# Mutational analysis of a minibinder against an Asgard PIN domain-containing protein

The target is a PIN domain-containing protein from the Asgard group, possibly a single domain of it: MLIIIDSSMLMLPAEKKINLSYEFERLLPISFKVVVPEAVLDELKSLIKNGKPSIKQKANLAFQLSRKYQSLESKTRIEVDLEIERLAIEHEAIVATNDSELRLRLRRKGISVIAMYGKNKLELFGDLT

The starting design is a minibinder of 93 residues: SSIDDEVEDIQDLRSVVKRLLRKLLKNNPKARSLVRKYKKLKRKAEDIFDRKTEISEKMESEEDKKELKKLKKKAKKIIKELKKIIKELEKLQ

Predicted complex (target, then binder):
Amino acid sequence: MLIIIDSSMLMLPAEKKINLSYEFERLLPISFKVVVPEAVLDELKSLIKNGKPSIKQKANLAFQLSRKYQSLESKTRIEVDLEIERLAIEHEAIVATNDSELRLRLRRKGISVIAMYGKNKLELFGDLT
Amino acid sequence: SSIDDEVEDIQDLRSVVKRLLRKLLKNNPKARSLVRKYKKLKRKAEDIFDRKTEISEKMESEEDKKELKKLKKKAKKIIKELKKIIKELEKLQ
């Protein structure tokens, strides 16, 4: 099972008391692999370079966290949300995101999503099949 | 927001249900019925959260506030149903 992770989810540990590895293990009873699209890595690099000080700090932590995950080749580095959707369909993957608009779009297409549901906990929206 | 407590309670109860289901023998007809009931409640909880998200992002009218109240009532009903499922699952342990 592939989990495509976006910038918002990678930045979440800097904003909340959430351990991504623990939450993914808790939510998924099967073997999984977390992958980071190249478009997401570029987005984090841009935030590190051009963001406000508080955003730079969160983006830098997110980029460091991303280093433990394998990168996933992206066809485009523009319109990151559309590229995430395309990759999720191509790889039959689930998406980990804390972006509400992206979650709603993906769910409407039948793509399962890991996102925040309450305080400091993640939840799986949809099924693993 | 106005239903955050109910969302938190639903998440906690879902965790208990999932834990109890993992312990249960798979070939029990009563367990299969409870799994189906749980899956329906899971979908309803997702719909409530999705609709709450849409309302919170727009937040433009009194109609949105009325809908949020209706979602809160639906969430409380889900909480009651999840508690009933937990009691039934505990009996099957």

The binder engages the site with two helices. Helix 1 lies along the target's loop and strand from Y117 to E123, which offer an aromatic ring, charged side chains and exposed backbone. Helix 2 meets target F125, G126 and D127, along with a target helix on which the basic R103, R107 and R108 surround L104.

All structures and outcomes here are computed rather than measured, so each verdict on binding is a prediction from a scored model of the interface. Each mutant is made from, and compared with, the best design so far, called the parent sequence.

## 1. S2R

Binder S2 lies in a loop at the N-terminus and has no lasting contact with the target. Its mutation to arginine is predicted to be neutral. The arginine finds no steady partner either, which probably explains the indifference, and the parent sequence is retained.

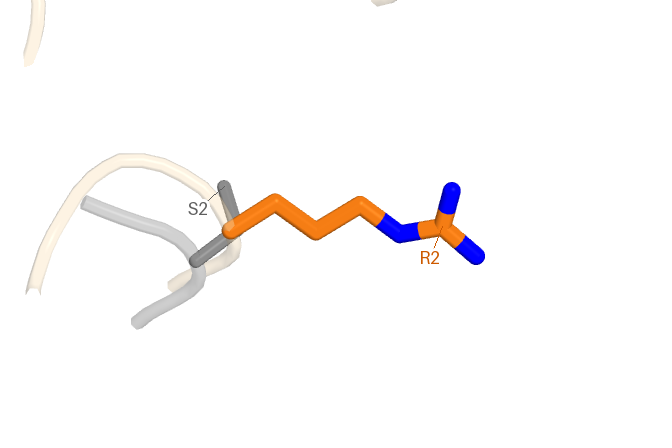
Close-up of S2R, with the old side chain in gray and the new in orange; target residues, blue in the close-ups, are too distant to be drawn here. Only one of the repeated predictions is pictured each time, with dashes for its possible hydrogen bonds; a bond that most other predictions lack is treated as absent in the text.

## 2. F49L

On binder helix 2, F49 rests against target R103, Y117 and F125. Leucine, which is also hydrophobic but smaller, proves inferior by the score. The mutant cannot be placed reliably on the target, but a reasonable inference is that the broad phenyl ring bridges these residues better than a branched aliphatic group can. F49 stays.

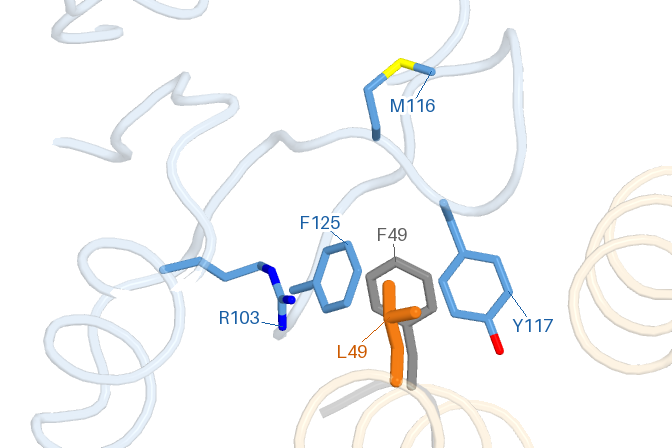
F49L beside target R103, M116, Y117 and F125.

## 3. E8Q

E8, on binder helix 1, lies against target G118 and K119 and hydrogen bonds to the K119 backbone. Exchanging its carboxylate for an amide is predicted to be beneficial, and E8Q enters the parent sequence.

Q8 keeps the backbone hydrogen bond but not the packing, and binder Q11 loses its packing against target K121. The bond evidently needs no negative charge, although these contacts do not explain the gain.

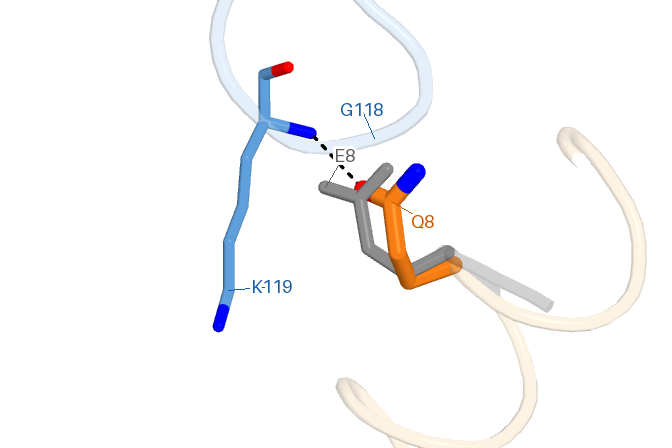
E8Q next to target G118 and K119.

## 4. K42S

From binder helix 2, K42 hydrogen bonds to the backbone of target G126 and forms a salt bridge with D127. Shortening it to serine is predicted to be strongly deleterious, so the lysine remains. No dependable binding mode emerges for the mutant. Serine presumably lacks the reach and the charged donor group with which lysine engages this loop.

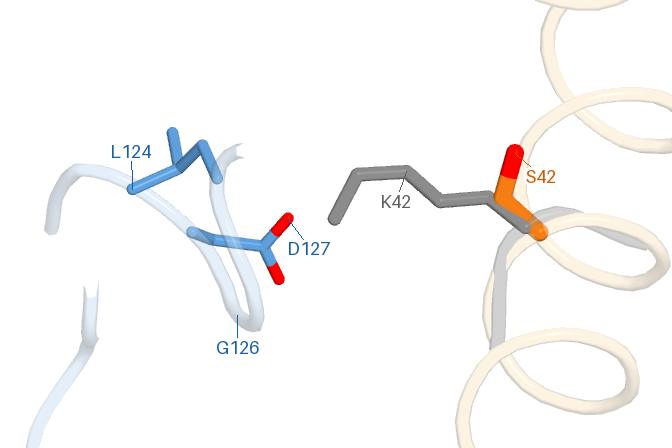
K42S superimposed on the parent's pose, with target L124, G126 and D127.

## 5. R22W

Binder R22, on helix 1, only grazes target R26. With tryptophan in its place, the mutant is far inferior by the score and is discarded. Its position on the target is uncertain, and the faint original contact does not explain so large a loss. One possibility is that a rigid indole fits poorly where a flexible, charged chain is accommodated.

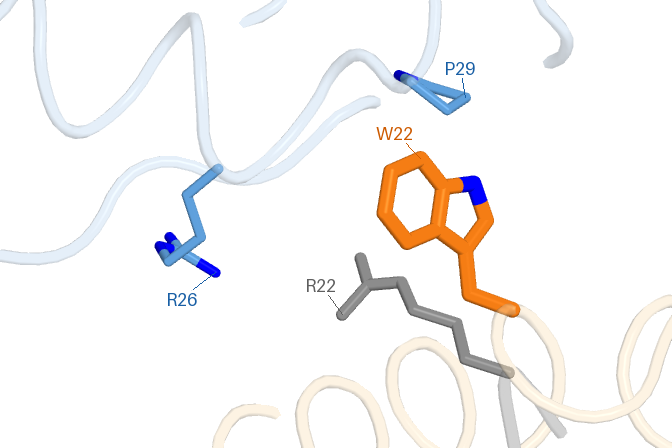
R22W near target R26 and P29.

## 6. Q8K

This mutation puts lysine in place of binder Q8, which hydrogen bonds to the backbone of target K119. The predicted effect is strongly deleterious, and Q8 is kept. The model yields no trustworthy complex, but repulsion is a plausible cause, since the new positive charge would sit beside K119.

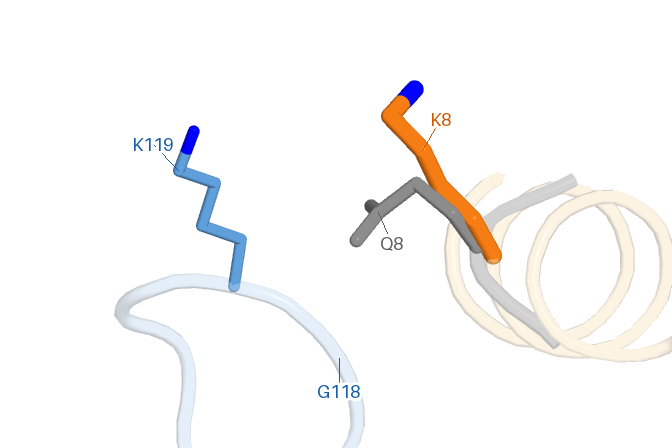
Q8K with target G118 and K119.

## 7. E46D and E57M

Two mutations arrive together on binder helix 2. E46 forms a salt bridge with target R107, leans on F125 and hydrogen bonds to the G126 backbone, while E57 just brushes S100. The double mutant is superior by the score and becomes the parent sequence.

The shorter D46 keeps its contacts with F125 and G126 but releases R107, which now pairs with binder D47 and D50. M57 settles against target E101. Binder K42 trades its salt bridge with target D127 for a hydrogen bond to the L124 backbone, and binder Q11 loses its bonds to the backbone of target G118 and L122. The gain may reflect the rearranged salt bridges or the removal of an acid near E101, but neither mutation can be credited alone.

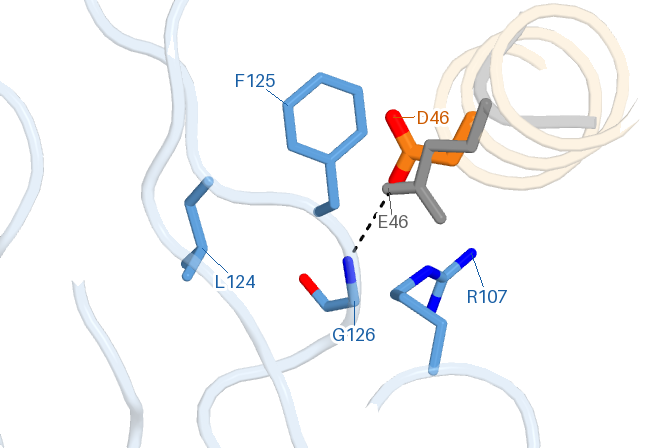
E46D among target R107, L124, F125 and G126.

## 8. K18R

On binder helix 1, K18 forms a salt bridge with target E123 while lying close to the like-charged R26. Arginine at this position is predicted to be beneficial and is carried forward.

R18 retains the salt bridge, still neighbors R26, and adds packing against target L27. Binder Q11 recovers its hydrogen bonds to the G118 and L122 backbone, and binder R14 gains one to the L124 backbone. Because the charge is unchanged, the larger guanidinium group may act by seating helix 1 better along the target strand.

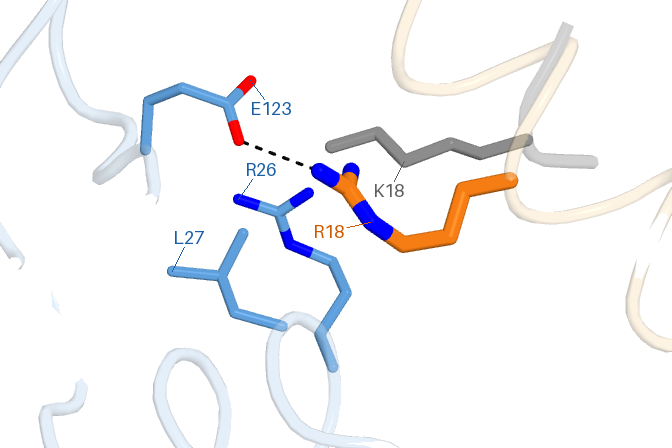
K18R with target R26, L27 and E123.

## 9. T53Q

Binder T53, on helix 2, hydrogen bonds to target R103 and nestles against both R103 and L104. The longer glutamine is far inferior by the score, leaving the parent sequence unchanged.

Q53 touches only L104. Binder Q8 and Q11 also lose their hydrogen bonds to the target backbone, although binder V7 gains a backbone bond to Y117 and binder D50 gains packing on R107. The compact threonine probably suits a close approach, whereas glutamine may shift the binder enough to disturb both helices.

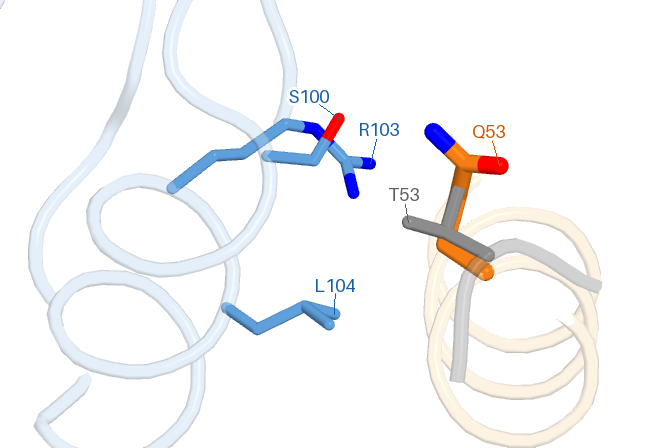
T53Q facing target S100, R103 and L104.

## 10. D50Q

D50, on binder helix 2, forms salt bridges with target R103 and R107 and lies against L104. Its mutation to glutamine is predicted to be deleterious and is not adopted.

Q50 still touches L104 and adds a hydrogen bond to its backbone, but both salt bridges disappear. So do the pairing of binder D47 with R107 and the bond from binder Q11 to target G118. A neutral hydrogen bond seems a poor substitute for charge complementarity on this basic surface.

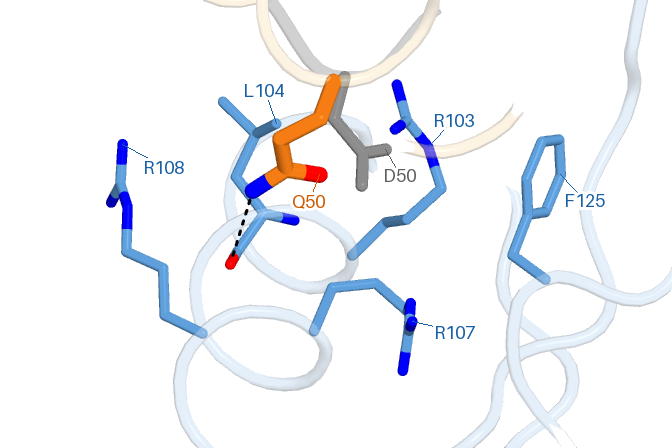
D50Q amid target R103, L104, R107, R108 and F125.

## 11. K42Y

In the current parent sequence, binder K42 hydrogen bonds to the backbone of target L124 and G126. Tyrosine makes the design far inferior by the score, and K42 is retained.

Y42 bonds only to L124. On binder helix 1, Q11 loses its bonds to target G118 and L122, and R14 its packing on E123. Taken with the serine mutant, this suggests a need for a long, flexible donor that can serve neighboring backbone carbonyls.

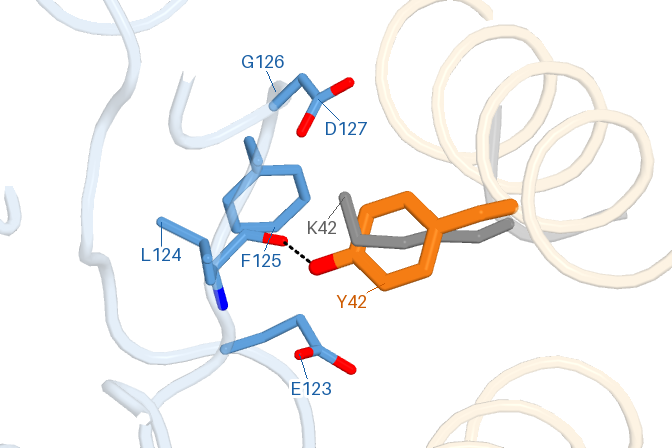
K42Y along target residues E123 to D127.

## 12. D50A

Alanine reduces binder D50, the partner of target R103, L104 and R107, to a methyl side chain. The mutation is predicted to be strongly deleterious and is rejected. No reliable arrangement of the complex is obtained. Both replacements at this position remove the charge, and alanine may fare worse because it also offers less packing and no side-chain hydrogen bond.

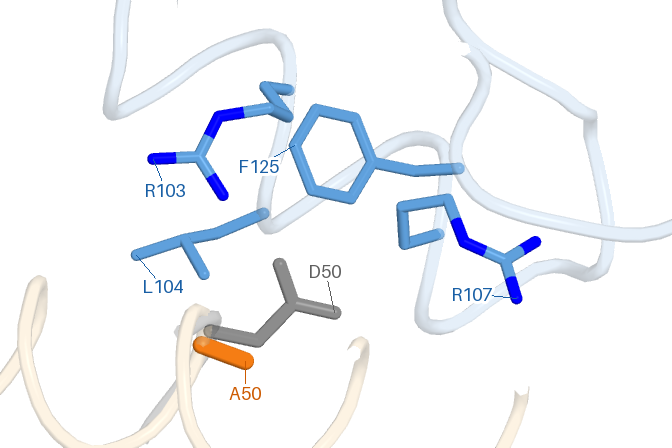
D50A with target R103, L104, R107 and F125.

## 13. Q8N

Asparagine shortens binder Q8, which bonds to the backbone of target K119, by one methylene group. By the score, the mutant is equivalent to the parent sequence, which keeps Q8. N8 makes the same hydrogen bond, suggesting that a neutral amide matters more here than its exact reach.

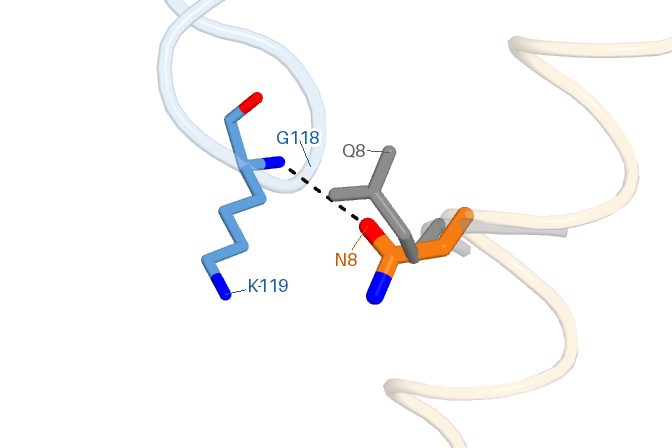
Q8N beside target G118 and K119.

## 14. S15D

Binder S15, on helix 1, makes only glancing contact with target R26 and K121. An aspartate here is predicted to be beneficial and joins the parent sequence.

D15 forms salt bridges with both residues. In addition, binder D12 pairs with K121 and binder M57 gains packing against target L104. The likely reason for the improvement is that one carboxylate engages two positive groups that serine left largely unused.

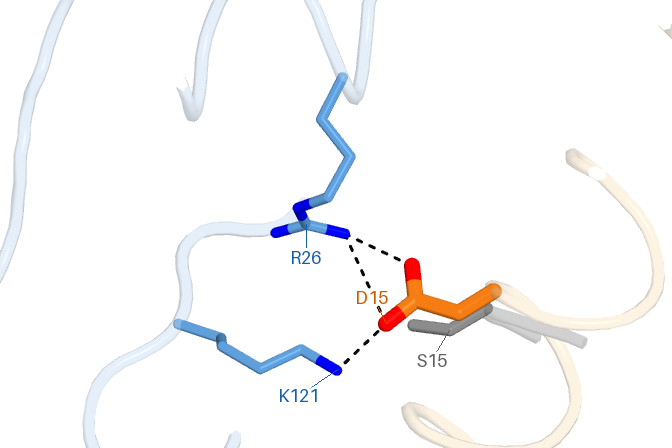
S15D with target R26 and K121.

## 15. R22K

Binder R22 now hydrogen bonds to the backbone of target E25 and R26. Replacing it with lysine is predicted to be neutral, so R22 stays. K22 merely skims those residues, and the salt bridge from binder D12 to target K121 is lost. These interactions therefore appear to contribute little. The contrast with tryptophan suggests that flexibility or positive charge counts for more.

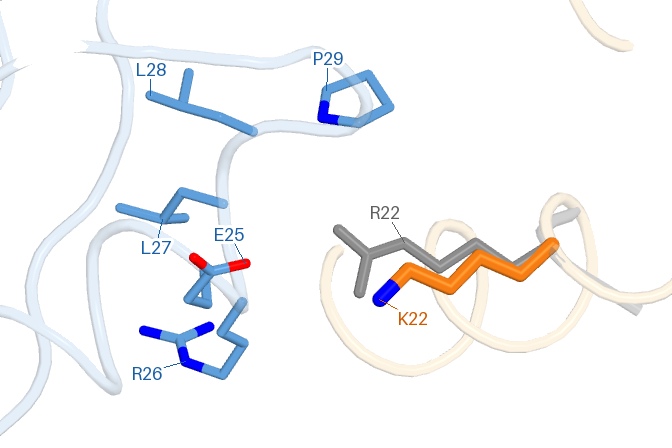
R22K alongside target residues E25 to P29.

## 16. E54Y

On binder helix 2, E54 rests on target L104 and forms a salt bridge with R108. The tyrosine mutant is far inferior by the score and is set aside. Its placement is too uncertain for contacts to be read. Loss of the charge pair, the bulk of the ring, or both could be responsible.

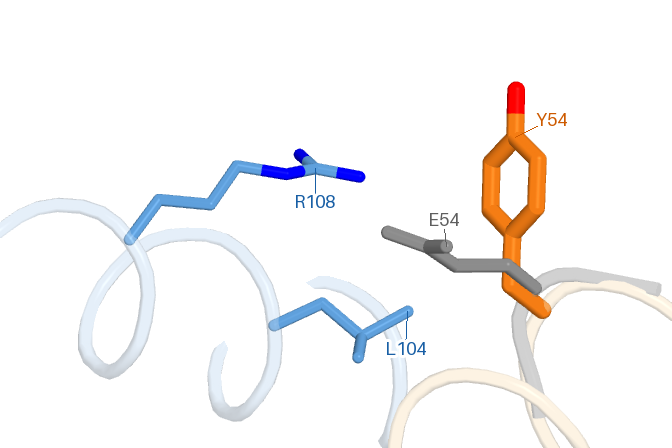
E54Y superimposed on the parent's pose, with target L104 and R108.

## The final design and the preferences of the site

The best design carries E8Q, S15D, K18R, E46D and E57M. It is far superior to the start by the score, and its interface is predicted with confidence.

Its sequence is: SSIDDEVQDIQDLRDVVRRLLRKLLKNNPKARSLVRKYKKLKRKADDIFDRKTEISMKMESEEDKKELKKLKKKAKKIIKELKKIIKELEKLQ

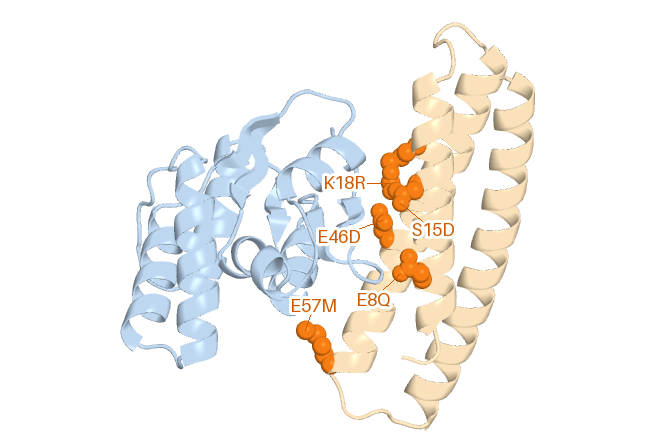
The whole final complex, with the target in pale blue, the binder in pale orange and the side chains that differ from the start as orange spheres.

On binder helix 2, the predictions favor an aromatic F49 against target R103, Y117 and F125, a compact, polar T53, and a flexible K42 reaching the backbone of L124 and G126. They also favor acids opposite the target's arginines, with binder D50 serving R103 and R107 and binder E54 serving R108. Binder D46 and M57 are supported only as a pair.

On binder helix 1, they favor a neutral amide at position 8, an acid at 15 between target R26 and K121, and arginine at 18 opposite E123. Either arginine or lysine serves at 22. Binder V7, I10 and Q11 cover target Y117, and binder R14 pairs with E123, although these positions are untested by mutation.

The changes that the predictions disfavor are a positive charge at binder position 8, aromatic residues at 22, 42 or 54, a longer side chain at 53, smaller ones at 42 or 49, and loss of the negative charge at 50.